The binder covers a mostly helical surface of an RNA polymerase sigma-70 factor from Chitinophaga, where leucines, isoleucines and aromatic rings lie among charged side chains.

The target sequence, possibly a single domain: MDDQKLLTYLKVDNELAFEGIFRKYFIPLTGFANGYMDDREQAKDIVQAVLLNIWEQRESLQIHTALKSYLFNAVRNSCLNELQRNKTKQKRMEGLLTETADAVNSRMEYAELRQQIYAAIQLLPEECKRIFILSRFEKLKYSEIATRLGISVKTVEAQISKALRVLRIKLASALSMLLMFLKLL

The starting design, a 63-residue minibinder: SPSEKIIKLIEKIAKTDDEEEFAKLFKEFLDELKKYGSPELAKFLSKVFINFFAEGGEFEILQ

Predicted starting complex, target first:
């Protein structure tokens, strides 16, 4: 069922539409969230909360962008809020447990590097992004992606190569910045 | 110098179009970080490579 139909049925309280959204997006969103949180259970909790909120707020829900973009942005915002709460909580505990500011700052800088890579993925052309997500986050083999999207395996390979080229350039820039901040250069 | 070697590896990573060369360069980069006593950073960057650049994505393996 395409996303437009899922949204249409969701607004008329169709529980199968919500289940369809959950089945379609839970695993990709959890993989995305885990990139921020580096904690599988916390990532699952965040995504679950986002999806349940969509069900609970379905009457007033106004999605002006594609459902996929809305869901990934909502999960991203929830992850960033949780990381900020963790930073604040650890600063308070630092006075009690003597954890260093350097250790807390390093965790934030690591999270920022992961976020930069995810942001670069979001900027990929739509076909390229879809194929990359299916391969790297949903663990589909290239032949499975080709079958699902109705394209050749050679097209899948070309799109993955394009995505990786873009991401390698972003990785190099992000690594340079991270190492300068950590004073390793 | 160690810093110069690391900078050159990052530049090569940005320029390569070959997946096997990229993996070799990235492993060499991680080995240099370990030599500087940065094993925690090397461990983190290993996960970044596995999550985004390794074929088949390994999110569930990192769970």
């Amino acid at each position: 069922m395409d996303d437009q139909k899922l949204l249409t049925y969701l607004k008329v309280d169709n529980e199968l539409a919500f289940e369809g959204i959950f089945r379609k997006y839970f695993i990709p969103l959890t993989g995305f969230a885990n990139g921020y949180m580096d904690d599988r259970e916390q990532a699952k909790d965040i995504v679950q909360a986002v999806l349940l909120n969509i069900w609970e707020q379905r009457e007033s829900l106004q999605i002006h962008t594609a459902l996929k973009s809305y869901l990934f942005n909502a999960v991203r915002n929830s992850c960033l809020n949780e990381l900020q709460r963790n930073k604040t909580k650890q600063k308070r505990m630092e006075g009690l447990l003597t954890e260093t500011a350097d250790a807390v700052n390093s965790r934030m800088e690591y999270a920022e590097l992961r976020q930069q890579i995810y942001a670069a993925i979001q900027l990929l052309p739509e076909e390229c992004k879809r194929i990359f997500i299916l391969s790297r986050f949903e663990k589909l083999k290239y032949s499975e992606i080709a079958t699902r999207l109705g394209i050749s395996v050679k097209t899948v390979e070309a799109q993955i190569s394009k995505a990786l080229r873009v991401l390698r350039i972003k990785l190099a820039s992000a690594l340079s910045m991270l190492l300068m901040f950590l004073k390793l250069l | 110098s160690p810093s110069e070697k690391i900078i050159k590896l990052i530049e090569k990573i940005a320029k390569t179009d070959d997946e096997e060369e990229f993996a070799k360069l990235f492993k060499e980069f991680l080995d240099e970080l370990k030599k500087y006593g940065s094993p925690e950073l090397a461990k983190f960057l290993s996960k970044v490579f596995i999550n985004f650049f390794a074929e088949g994505g390994e999110f569930e393996i990192l769970q």

Every structure and binding effect described here is predicted by computer, not measured. Each round mutates the parent, meaning the best design so far.

Problem: Binder F26, in helix 2, rests against target L171, while binder E60 has no stable partner on the target. What do F26W and E60D do together?

Solution: The pair underperforms in silico and is dropped. W26 reaches target L175 as well as L171, and D60 grazes target R40 and K139. The larger ring may fit awkwardly, but neither mutation can be blamed separately.

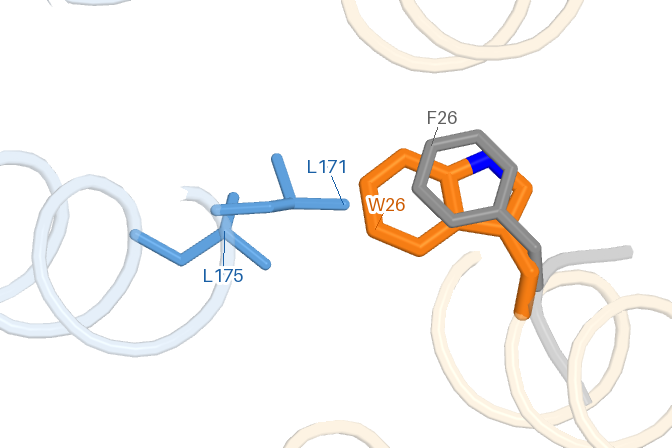
F26W beside target L171 and L175, with the old side chain gray, the new one orange and target residues blue. Each close-up shows one of several predicted models, with close polar atoms joined by dashes; the text goes by what most predictions agree on, which may be fewer bonds.

Problem: Binder S38, in a loop, just brushes target L184. How does S38F fare?

Solution: It is expected to be a weaker binder, so the parent stays. F38 settles against target L184, while binder I6 loses target L185. The ring may simply trade one hydrophobic contact for a less useful one.

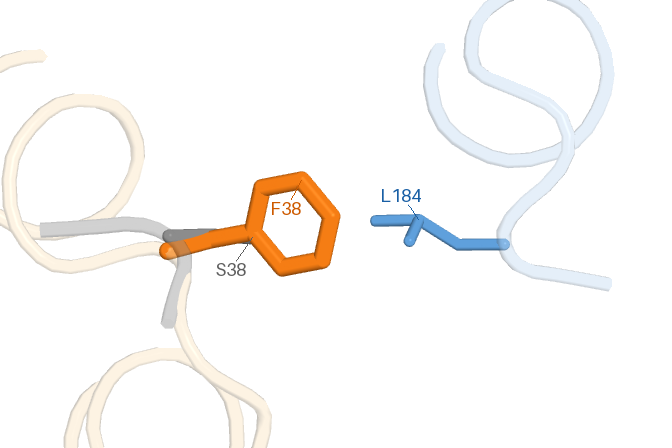
S38F next to target L184.

Problem: Binder N51, in helix 3, lightly touches target R136 and F137. What follows from N51K?

Solution: The prediction hardly moves, and N51 stays. The lysine lies against target Y118 and hydrogen-bonds to it, a gain perhaps offset by the cost of restraining a flexible side chain.

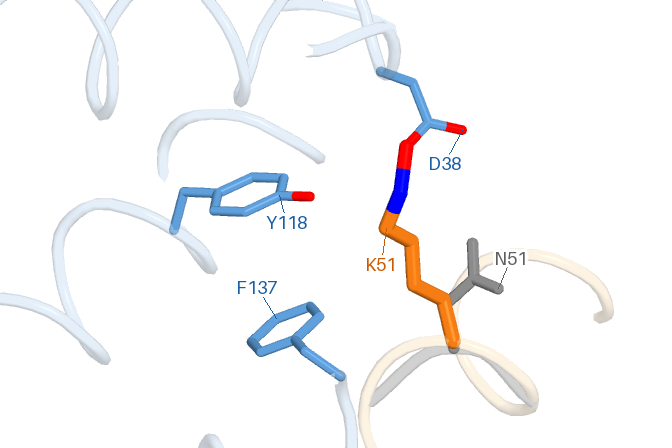
N51K with target Y118 and F137.

Problem: Binder F52, in helix 3, nestles among target I117, Y118, I121 and F137, and its backbone hydrogen-bonds to target R136. What does F52Y do?

Solution: This design is expected to be a far weaker binder and is discarded. Y52 keeps all those contacts except Y118. A plausible cause is the added hydroxyl, which is costly to bury among hydrophobic side chains.

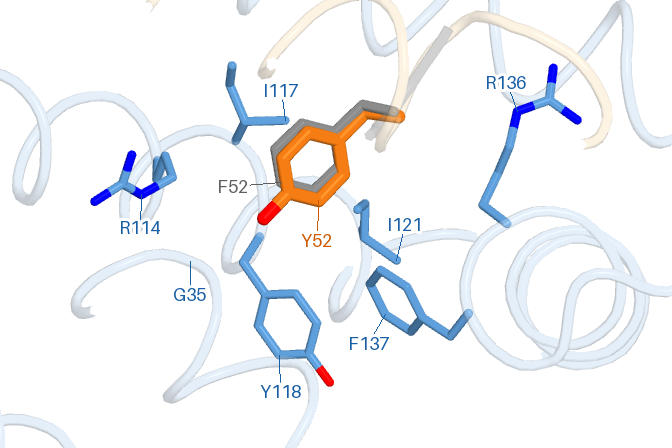
F52Y among target I117, Y118, I121, R136 and F137.

Problem: Binder F44, in helix 3, lies against target Y110, L113 and R114, while binder F59, in helix 4, makes no lasting target contact. What comes of F44L with F59A?

Solution: The pair outperforms in silico and becomes the parent. L44 meets target S106, R107 and Y110, and A59 remains off the interface. Among other shifts, binder I10 gains target L175, and binder L41 exchanges target Y110 for L178. The smaller leucine may let the helices seat better, though F59A could also contribute.

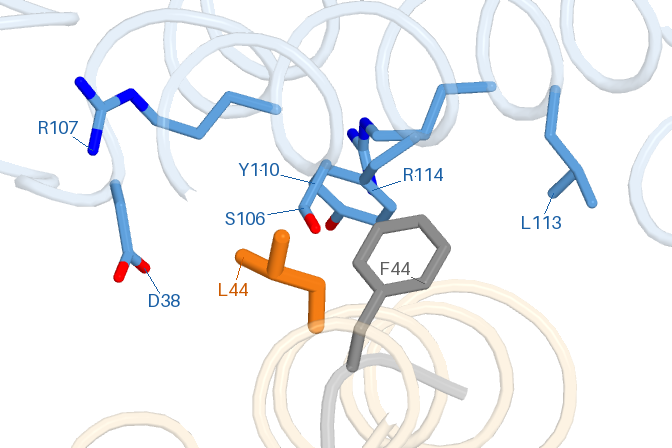
F44L with target S106, R107, Y110, L113 and R114.

Problem: In this parent, binder S38 still only skims target L184. How does S38R compare?

Solution: A stronger binder is expected, and R38 is carried forward. The arginine forms salt bridges with target D102 and E109 and a hydrogen bond with target S106. Its length and positive charge probably suit this acidic patch.

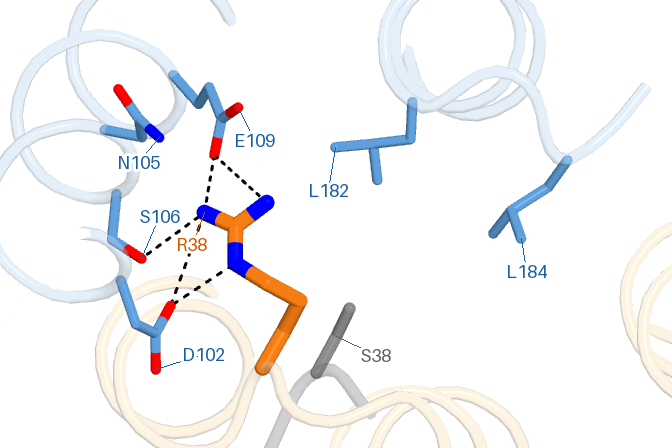
S38R with target D102, S106, E109 and L184.

Problem: Binder V48, in helix 3, leans on target Y110. What happens with V48F?

Solution: It underperforms in silico, so valine stays. F48 adds target L113, R114 and I117, but binder D17 loses its salt bridge to target R168, and binder E19 leaves target L164. The bulky ring may push the binder out of position.

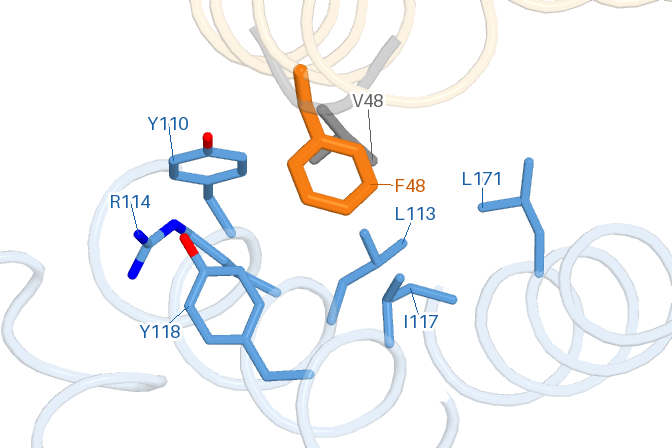
V48F among target Y110, L113, R114 and I117.

Problem: Binder E40, in helix 3, touches target D102 and A103, with a backbone hydrogen bond to D102. What does E40H change?

Solution: The two designs are about level in silico, and the parent stands. H40 keeps these contacts and adds target S106. The hydrogen bond uses the backbone, so the side chain may matter little.

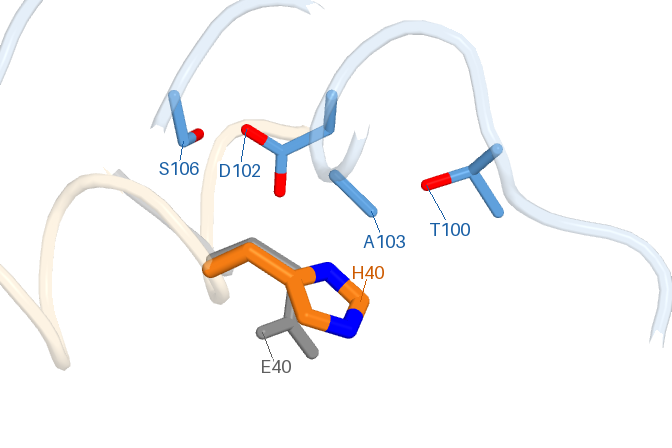
E40H near target D102, A103 and S106.

Problem: What if the same glutamate, against target D102 and A103, is shortened by E40A?

Solution: Predicted binding is about the same, and the mutation is not kept. Alanine preserves both contacts and the backbone bond, suggesting that the glutamate's charge is dispensable.

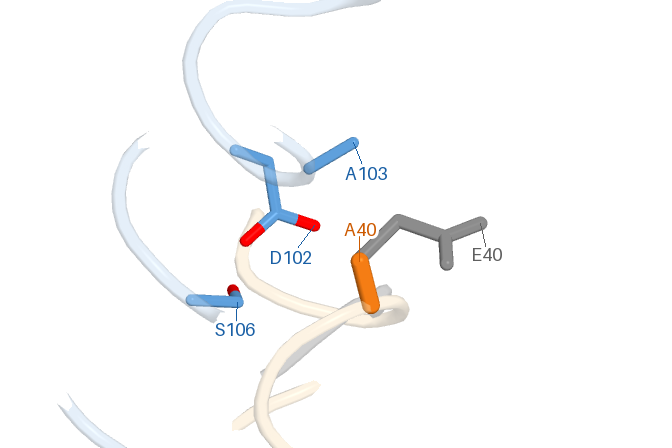
E40A near target D102, A103 and S106.

Problem: Binder F22, in helix 2, contacts target R168 and L171, while binder F52 now sits among target R114, I117, I121 and F137. How do F22N and F52L fare together?

Solution: The result is expected to be a weaker binder and is set aside. N22 only grazes target R168. L52 trades target R114 and I117 for Y118 and F132, and binder F53 loses its backbone hydrogen bond to target R136. Losing either ring could be responsible.

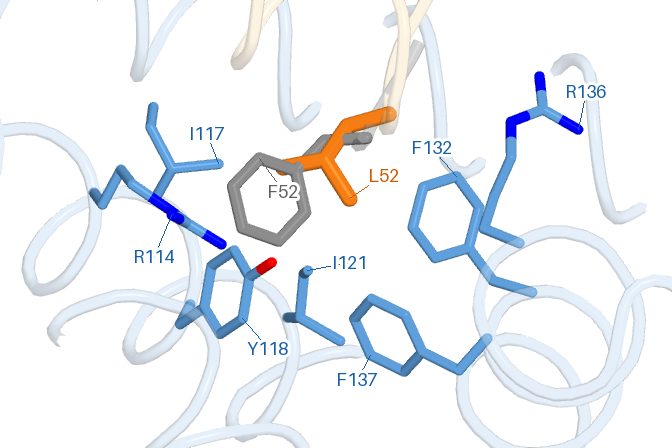
F52L among target R114, I117, Y118, I121, F132 and F137.

Problem: Binder Y36, in helix 2, rests on target L184, and binder E40 on target D102 and A103. What is the effect of Y36A with E40A?

Solution: The pair roughly ties in silico, leaving the parent in place. A36 scarcely reaches L184, while A40 retains the glutamate's contacts. The tyrosine's packing seems to contribute little.

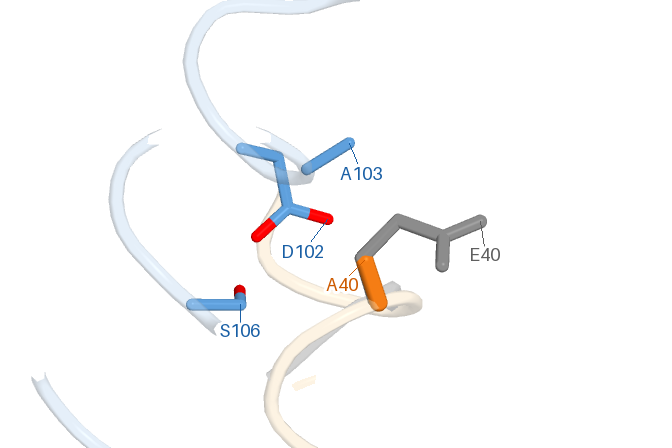
E40A beside target D102, A103 and S106.

Problem: Binder S3, in helix 1, hydrogen-bonds to the backbone of target L184, the residue that binder Y36 touches. What about S3R with Y36A?

Solution: Similar binding is expected, and neither is adopted. R3 bonds to the backbone of target L179 instead, and both new residues touch target L185. This end of the target appears to accept several arrangements.

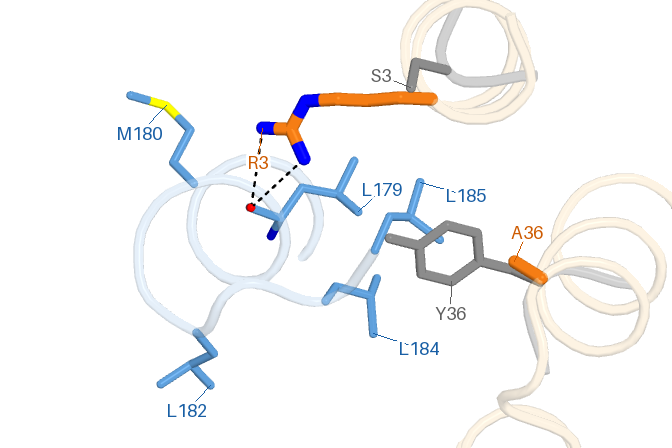
S3R and Y36A with target L179, L184 and L185.

Problem: Binder F22 lies against target R168 and L171. What does F22N do alone?

Solution: It performs about like the parent in silico and is not retained. N22 loses L171 and makes only glancing contact with R168. That tolerance points to F52L, alone or in combination, as the source of the earlier pair's decline.

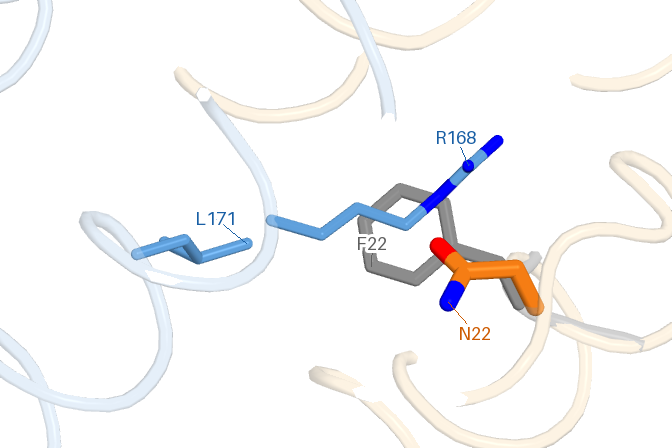
F22N beside target R168 and L171.

Problem: Binder E40 sits against target A103 and the acidic D102. How does reversing its charge with E40R turn out?

Solution: No real change in binding is predicted, so E40 remains. The arginine touches target A103 and S106 and keeps the backbone bond to D102, without forming a salt bridge. Every residue tried here makes that bond, which may explain their similar results.

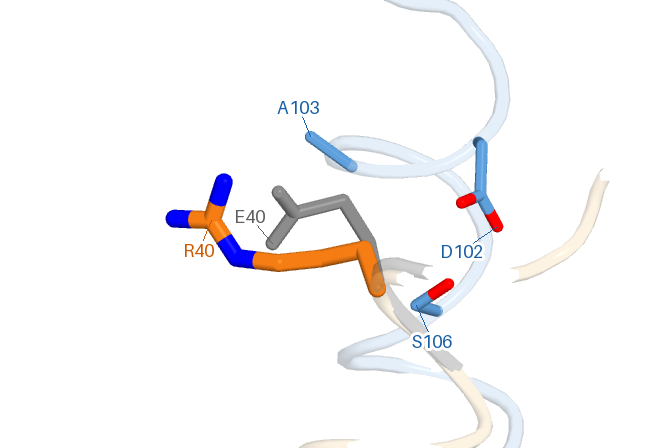
E40R near target D102, A103 and S106.

Problem: Binder F52 contacts target R114, I117, I121 and F137, and binder E55, in the following loop, touches target Y142. What do F52L and E55P yield?

Solution: Together they underperform in silico and are rejected. L52 gains target F132 but loses R114 and I117, and P55 has no steady partner. Binder F53 again loses its backbone bond to target R136. The repetition implicates the leucine, though proline may add its own cost.

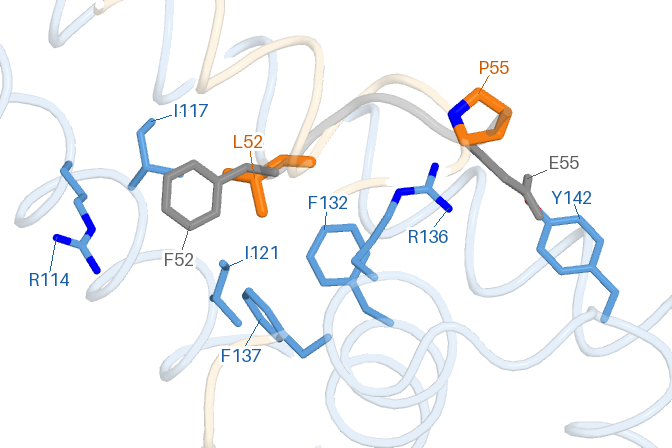
F52L and E55P with target I117, I121, F132, R136, F137 and Y142.

Problem: Binder I10, in helix 1, fits against target A172, L175 and L179. Where does I10Q lead?

Solution: It is expected to bind about as well as the parent, which stays. Q10 hydrogen-bonds to the backbone of target A172 and touches L175, S176 and L179. Losses elsewhere, including binder D17's salt bridge to target R165, may cancel any gain.

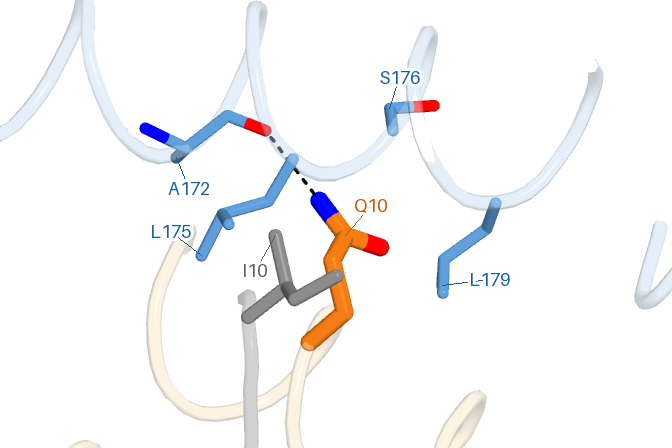
I10Q among target A172, L175, S176 and L179.

The best design overall carries S38R, F44L and F59A. It far outperforms the start in silico, and its interface is predicted with confidence.

Its sequence: SPSEKIIKLIEKIAKTDDEEEFAKLFKEFLDELKKYGRPELAKLLSKVFINFFAEGGEAEILQ

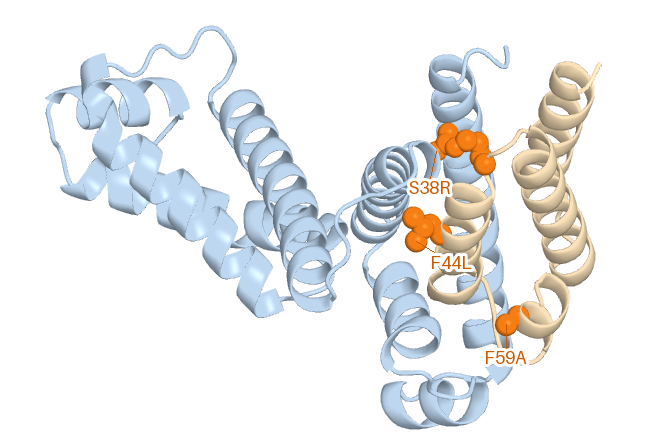
The whole final complex, with the target pale blue, the binder pale orange and the side chains changed from the start as orange spheres.

On this target, the predictions favor arginine at binder position 38, facing target D102 and E109, and phenylalanine at 52, against target I117, I121 and F137. They prefer valine to phenylalanine at 48, and favor leucine at 44 with alanine at 59, tested only together. The modelled interface also uses binder F53 against target L167 and L171, backbone bonds from binder residues 52 to 54 to target R136, and salt bridges from binder D17 and E19 to target R168, though binder positions 17, 19, 53 and 54 are never mutated.

Binder positions 3, 10, 22, 36, 40 and 51 tolerate the replacements tried without improving. The predictions argue most strongly against tyrosine at 52, and also against phenylalanine at 38 or 48, F26W combined with E60D, and probably leucine at 52.